# Reshaping a nanobody against an archaeal DUF167 protein

The target was a DUF167 domain-containing protein from a Thermoprotei archaeon.

Target sequence: MRPESEKVLEKSLEETPRGTRVRIVVRCEKPVEKLVVEGGELVYLTPEPAIHGRANAALKKFLLKIGFPEHQVSIVHGTRSRVKVVEIKNAGKEQVLEKLLKSLKEISHNI

Its binding site combined loops rich in proline and glutamate with a helical surface bearing alanines and long, positively charged side chains. The binder was a nanobody, numbered here sequentially rather than by an antibody scheme.

Starting nanobody: EVQLVESGGGLVQAGGSLRLSCVASGITISNHPMAWYRQPPGNERDWVATISSSKTWYADSVKGRFTVSRDNAKNTLYLQMNSLEPEDTATYYCWDSPNSIWGQGTLVTVSS

Structure prediction before any mutation:
């Protein structure tokens, strides 16, 4: 039962001395904003256009909404790429996993 | 400071029409991806329609009946709802993607 989504999340996370890094594939120009597991990847869907400044801003605001303070979040790789690595400072792997898993289970479409 | 305010909701008979408005203040919404959602009584908020600079998308349940549009000069998003059914009864919310903000909602009640 459990969780292809949990397995994908665990593979997408890497704990580092400064916090946790999260590998996220971003898909733009989608009708809804949502975090999903698709094709073995953690995927962020956004209505924003495929312009990296717009998609990056949307991703950071989304991470704030699910509980990661803005000052702890930076995109450390892939700012011009669909595949991005986000660093969440001062957060352990389990803490990050828990919040992302909760977002994946939500069917309320993101409040 | 930044607000989205929906209006135009009300009581309407099945088969009727309503146009909802969402007026933005404190921001300019031209070319923003924006969406309408609705929350039926006792249920979760459901996606209805999205408009971007080049595309519109609709939930299957409203295709052909609802039209999302925007007037940039009035800084306003619209939802034209035709052929209303009792199942369309909900509080309707607009959402602005770049700022990730919601309006307060407007209630639509469709009676049979």
């Amino acid at each position: 039962m459990r969780p292809e989504s949990e397995k994908v999340l665990e593979k997408s996370l890497e704990e580092t001395p400064r916090g946790t890094r999260v590998r996220i594939v971003v898909r733009c120009e989608k009708p809804v904003e949502k975090l999903v597991v698709e094709g073995g990847e953690l995927v962020y869907l956004t209505p924003e256009p495929a312009i990296h400044g717009r998609a990056n801003a949307a991703l950071k605001k989304f991470l704030l909404k699910i509980g990661f303070p803005e000052h702890q979040v930076s995109i450390v790789h892939g700012t011009r790429s669909r595949v991005k690595v986000v660093e969440i400072k001062n957060a352990g792997k389990e803490q990050v996993l828990e919040k992302l898993l909760k977002s994946l289970k939500e069917i309320s479409h993101n409040i | 400071e930044v607000q989205l305010v929906e209006s135009g909701g009300g009581l309407v008979q099945a088969g009727g029409s309503l146009r909802l408005s969402c007026v933005a203040s404190g921001i300019t919404i031209s070319n923003h991806p924006m969406a309408w959602y609705r929350q039926p009584p006792g249920n979760e908020r459901d996606w209805v329609a999205t408009i971007s600079s080049s595309k519109t998308w609709y939930a299957d349940s409203v295709k052909g009946r609802f039209t999302v549009s925007r007037d940039n000069a009035k800084n306003t998003l619209y939802l034209q709802m035709n052929s209303l059914e009792p199942e369309d009864t909900a509080t309707y919310y607009c959402w602005d993607s770049p700022n990730s903000i919601w309006g307060q909602g407007t209630l639509v009640t469709v009676s049979s």

Structures and outcomes alike came from computation, so no rise or fall in binding was measured.

Initially, binder Trp47, Thr50 and Trp57 gathered around target Pro31, while binder Pro33, Trp95, Ser97 and Pro98 met the target loop carrying Pro47 and Glu48. Each step made one or two swaps in the working design, the best nanobody up to that point, and was compared with it.

## 1. P33L and T50L

Binder Pro33, in CDR1, rested on target Pro47 and Glu48. Thr50, in CDR2, lay against target Pro31 and hydrogen-bonded to its backbone. Computed binding went down, and the swaps were dropped. The variant could not be placed reliably. Added bulk or the missing hydroxyl may have been responsible.

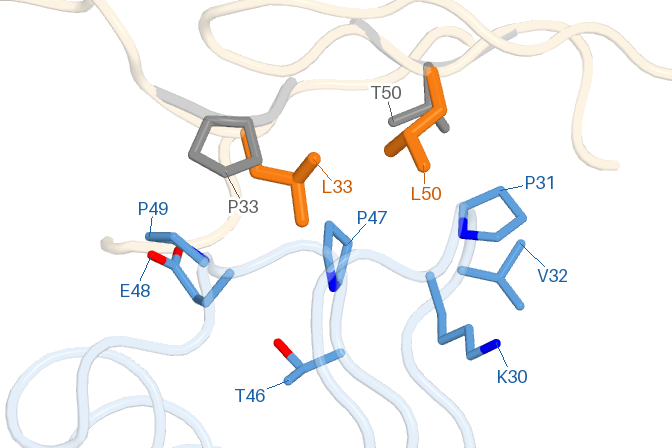
P33L and T50L are overlaid on the earlier pose near target Pro31, Pro47 and Glu48, with old side chains gray, new ones orange and target residues blue. These views use one predicted model apiece and draw its polar contacts as dashes; only those that persist from model to model count as bonds in the text.

## 2. P98L and S100R

In CDR3, Pro98 touched target Glu48 and bonded through its backbone to Lys61, while binder Ser100 grazed target Lys61 and Lys65. The pair brought a large predicted loss and was discarded. No dependable pose emerged. Arginine might have been repelled by the lysines, but its effect was not isolated.

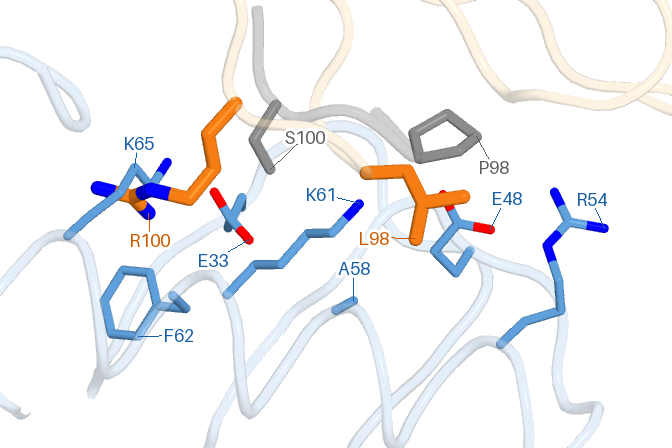
P98L and S100R are overlaid on the earlier pose near target Glu48, Lys61 and Lys65.

## 3. N31L

Asn31, in CDR1, only brushed target Arg54. Leucine was far inferior by the score, so asparagine stayed. The variant's placement was uncertain, and so faint an original contact did not explain the result.

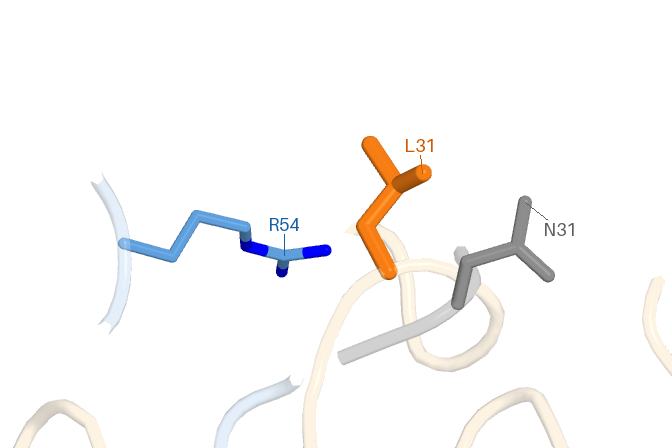
N31L is shown beside target Arg54.

## 4. T50L and P98I

These swaps replaced binder Thr50, bonded to the backbone of target Pro31, and binder Pro98, which met target Glu48 and Lys61. The modelled interaction got much weaker, and neither was kept. The pose was again unresolved. T50L had now appeared in two losses, though never alone.

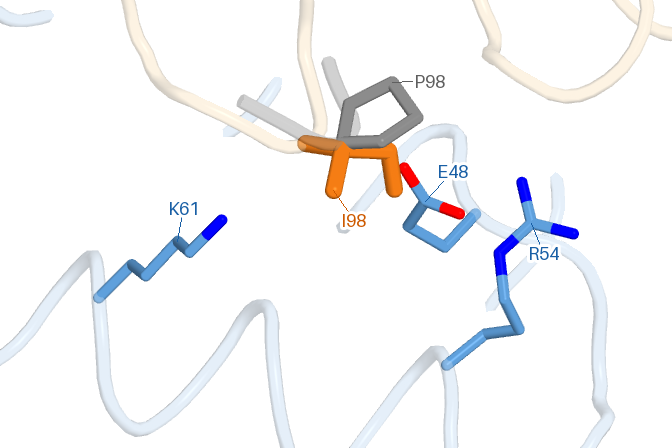
P98I is overlaid on the earlier pose near target Glu48, Arg54 and Lys61.

## 5. S52T

Ser52, in CDR2, had no consistent partner on the target. Computed binding was essentially unchanged, and the starting nanobody remained the working design. Threonine just reached target Pro47, apparently too lightly for its extra methyl group to matter.

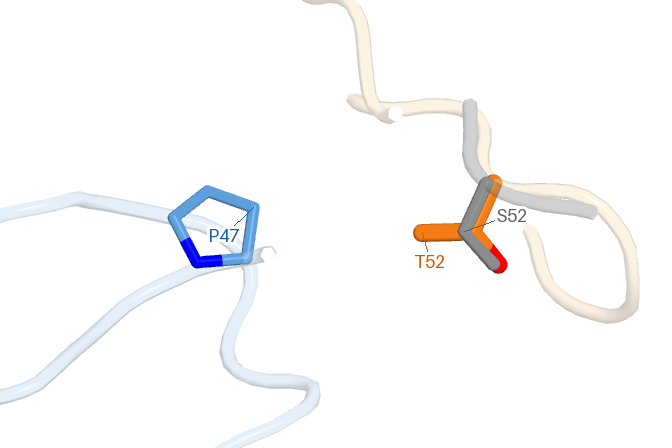
S52T is shown beside target Pro47.

## 6. S97T

Ser97, in CDR3, hydrogen-bonded to target Glu48. The swap was computed to be favorable and entered the working design.

The nanobody shifted, with Thr97 lying against target Glu33 and bonding through its backbone to Lys65. Binder Asn31 gained a backbone hydrogen bond to target Arg54, and binder Trp57 reached target Lys30 and Pro47. In exchange, binder Trp95 left target Glu33 and Pro47, and binder Pro98 left target Glu48. The added methyl group probably favored a different seating of the whole interface.

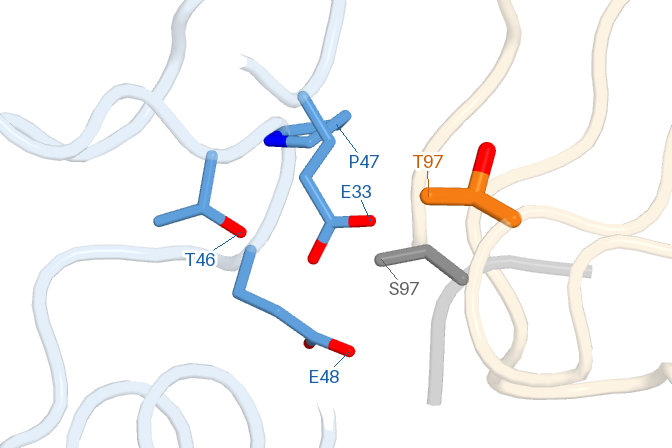
S97T is shown among target Glu33, Pro47 and Glu48.

## 7. P98S

The backbone of binder Pro98 now hydrogen-bonded to target Lys65. Computed binding fell sharply with serine, and proline was retained. Ser98 lacked that bond and only skimmed target Glu48, Lys61 and Lys65. A small, flexible residue may have held the loop in place less well than proline's ring.

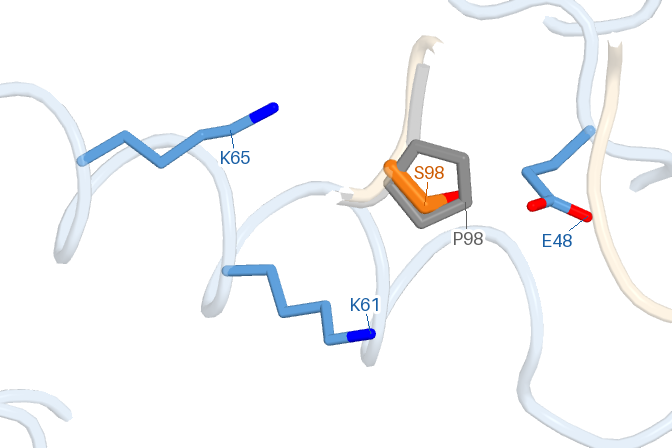
P98S is shown with target Glu48, Lys61 and Lys65.

## 8. S53V and P98Y

Ser53, in CDR2, made glancing contact with target Pro49 and Arg54, while binder Pro98 had its backbone bond to target Lys65. The result was a predicted gain, and both swaps were carried forward.

Val53 settled against target Pro49 and Arg54. Tyr98 preserved the backbone bond and leaned on target Lys61. Lysine and arginine have hydrocarbon stems beneath their charged tips, so either swap could have helped by covering nonpolar surface.

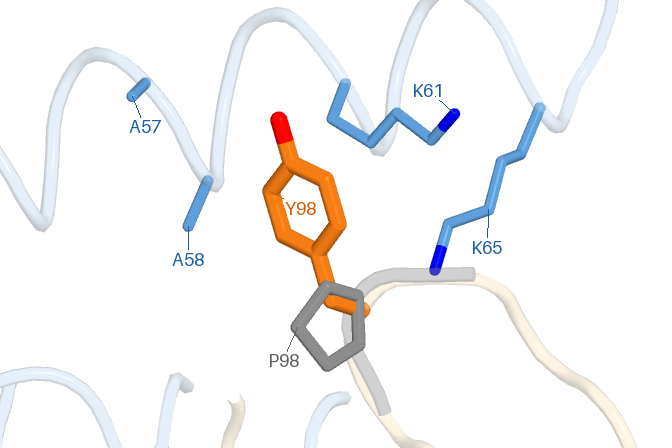
P98Y is shown with target Ala57, Ala58, Lys61 and Lys65.

## 9. Y98V

Binder Tyr98 lay on target Lys61 and bonded to Lys65. Valine was computed to be strongly unfavorable and was not adopted.

Val98 scarcely reached target Glu48 and Lys61. Binder Thr50 lost target Pro47 and binder Val53 lost target Arg54, although binder Trp95 and Trp102 picked up target His109. A short, branched side chain seemingly could not replace the ring's reach along the helix.

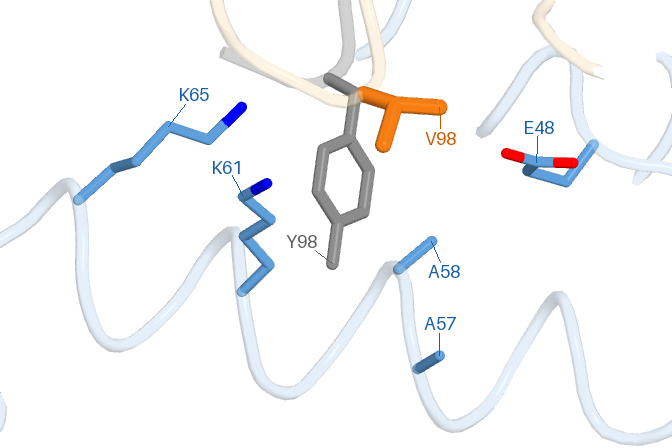
Y98V is shown with target Glu48, Lys61 and Lys65.

## 10. W57Y and Y98R

Trp57, in CDR2, spanned target Glu29, Lys30, Pro31 and Pro47, while binder Tyr98 engaged target Lys61 and Lys65. The modelled interaction weakened greatly, leaving the working design unchanged. No trustworthy pose was found. A smaller ring over the loops and a positive charge near the lysines were both plausible liabilities.

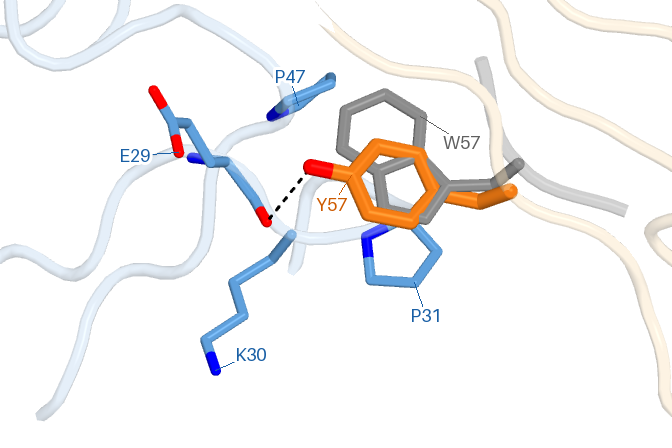
W57Y is shown with target Glu29, Lys30, Pro31 and Pro47.

## 11. T97A

Binder Thr97 by now touched target Glu33 and Pro47, with its backbone bonded to Lys65. Alanine produced a large predicted loss, so threonine stayed.

The pose moved, and Ala97 retained only target Pro47. Binder Val53 came away from target Pro49 and Arg54, and new contacts by binder Trp95 and Tyr98 did not compensate. Since serine had also been inferior, threonine's branched shape likely helped seat the nanobody.

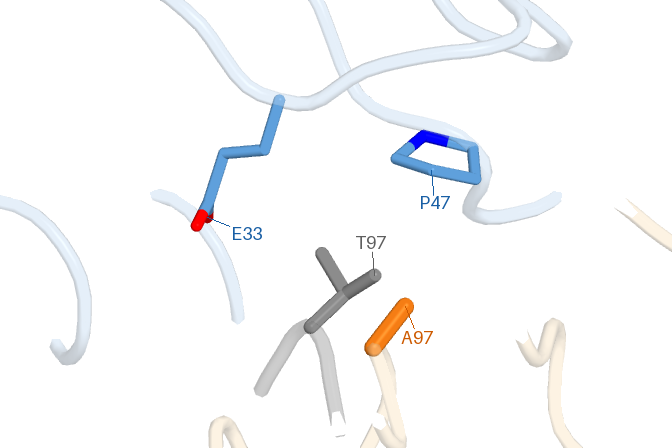
T97A is shown with target Glu33 and Pro47.

## 12. N31Q and Y98W

Binder Asn31 bonded through its backbone to target Arg54, and binder Tyr98 met target Lys61 and Lys65. Computed binding went up, and this variant became the working design.

Both new residues preserved those contacts, and Trp98 extended onto target Ala57. Binder His32 gained a hydrogen bond to target Glu48, and framework Tyr37 touched and hydrogen-bonded to target His109, while binder Thr97 lost target Pro47. The larger ring plausibly covered more of the helix, though glutamine may have contributed too.

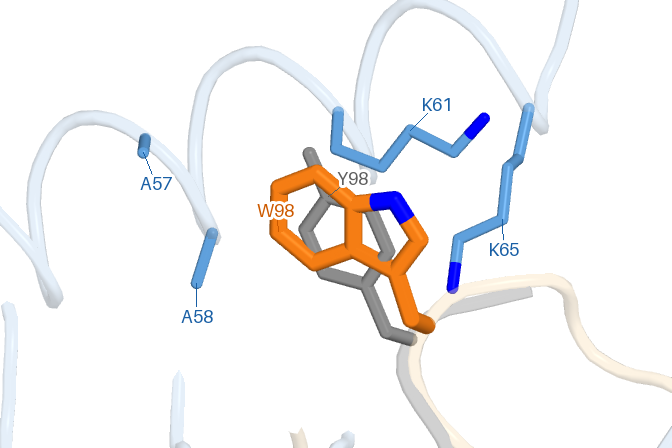
Y98W is shown with target Ala57, Ala58, Lys61 and Lys65.

## 13. Q31Y and W57E

Binder Gln31 held the backbone bond to target Arg54, and binder Trp57 covered target Glu29 through Pro31, plus Pro47. The pair was markedly inferior by the score and was set aside. Its contacts could not be assigned with confidence. Replacing a broad ring with a negative charge near target Glu29 was a likely cost, but Q31Y could not be excluded.

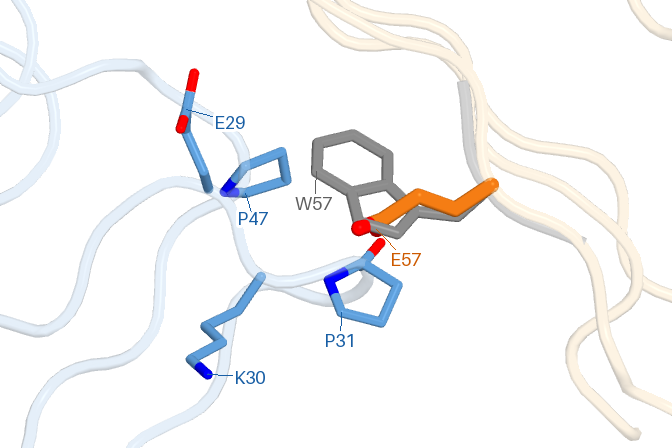
W57E is overlaid on the earlier pose near target Glu29, Lys30, Pro31 and Pro47.

## 14. T50P and S54D

Binder Thr50 touched target Pro31 and Pro47, bonding to the former's backbone. Ser54, also in CDR2, hydrogen-bonded to target Glu29 and lay against Pro49. Computed binding dropped steeply, and both swaps were rejected. The model settled on no clear pose. Proline cannot donate a hydrogen bond, and aspartate could repel target Glu29, so either might have hurt.

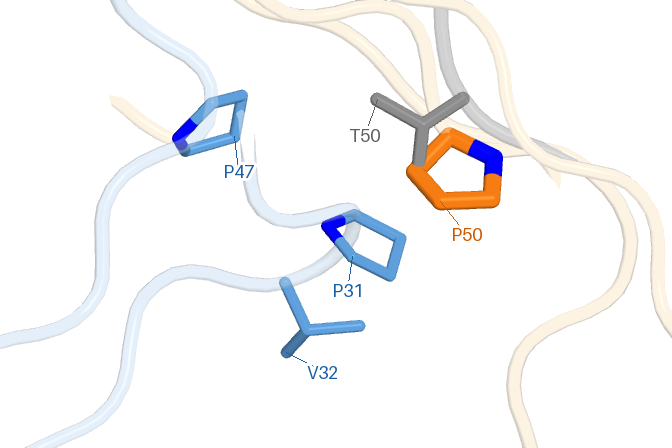
T50P is overlaid on the earlier pose near target Pro31, Val32 and Pro47.

## 15. V53W and S100E

Binder Val53 sat on target Pro49 and Arg54, and binder Ser100 hydrogen-bonded to target Lys65. The combination was computed to be highly unfavorable and was not kept.

Trp53 retained valine's partners. Glu100 formed a salt bridge with target Lys65 but also approached negatively charged Glu33. Despite other new bonds, including a salt bridge from binder Lys55 to target Glu29, binder Tyr37 lost target His109. Charge repulsion or tryptophan's bulk may have outweighed the additions.

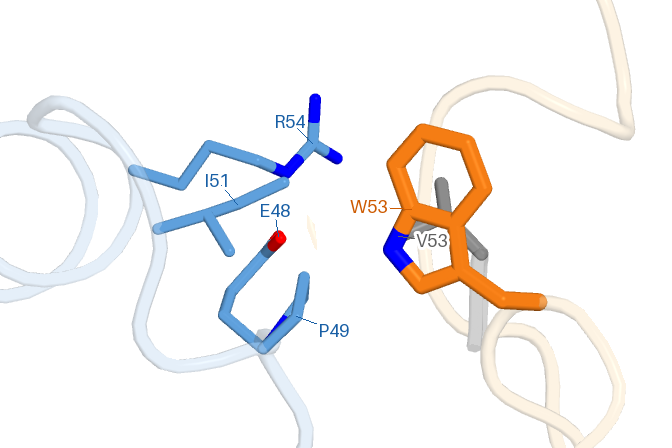
V53W is shown with target Glu48, Pro49, Ile51 and Arg54.

## 16. P33V and W98N

Binder Pro33 rested on target Pro47 and Glu48. Binder Trp98 covered target Ala57 and Lys61, with a backbone bond to Lys65. The modelled interaction became far weaker, and the working design stood.

Val33 kept proline's partners, whereas Asn98 made only a backbone bond to target Lys61. Binder His32, Tyr37 and Ser54 lost hydrogen bonds, although Gln31 gained one. Removal of the aromatic ring was the likelier cause, but the swaps were not separated.

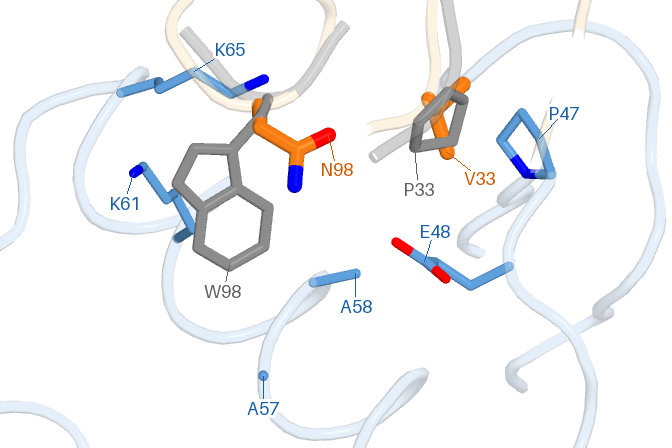
P33V and W98N are shown with target Pro47, Glu48, Ala57 and Lys61.

## The resulting design

The best design came from step 12. It carried N31Q, S53V, S97T and P98W, was far superior to the start by the score, and had a confidently predicted interface.

Final nanobody: EVQLVESGGGLVQAGGSLRLSCVASGITISQHPMAWYRQPPGNERDWVATISVSKTWYADSVKGRFTVSRDNAKNTLYLQMNSLEPEDTATYYCWDTWNSIWGQGTLVTVSS

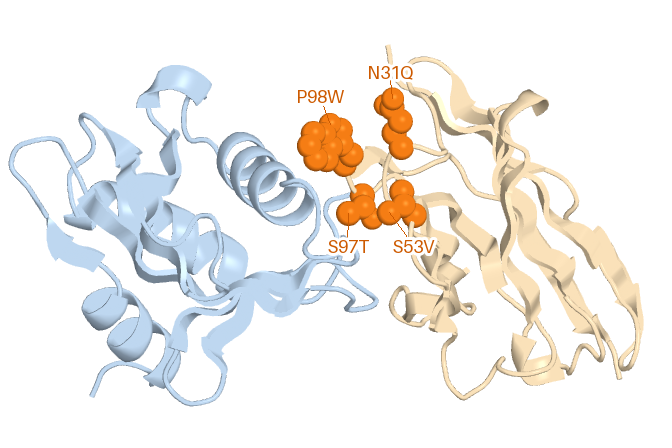
The whole final complex is shown with the target pale blue, the binder pale orange and side chains that differ from the start as orange spheres.

## What this target wanted

In CDR3, the predictions favored threonine at 97, against target Glu33, and a large aromatic residue at 98, along target Ala57 and Lys61, both with backbone bonds to target Lys65. Single swaps supported threonine and an aromatic ring at these positions. Binder Val53 and Gln31 were favored only as members of pairs.

The favored models also kept binder Pro33, Trp47 and Trp57 against the target's proline-bearing loops, with small hydroxyl side chains at binder positions 50, 54 and 100 supplying hydrogen bonds. Framework Tyr37, Arg45 and Trp102 met the target's C-terminal tail, but were never varied.

The predictions argued most directly against leucine at binder position 31, alanine at 97, and serine or valine at 98. Paired swaps suggested, less firmly, leaving binder Thr50 and Trp57 intact and avoiding new charges near like charges on the target, even where a salt bridge was available.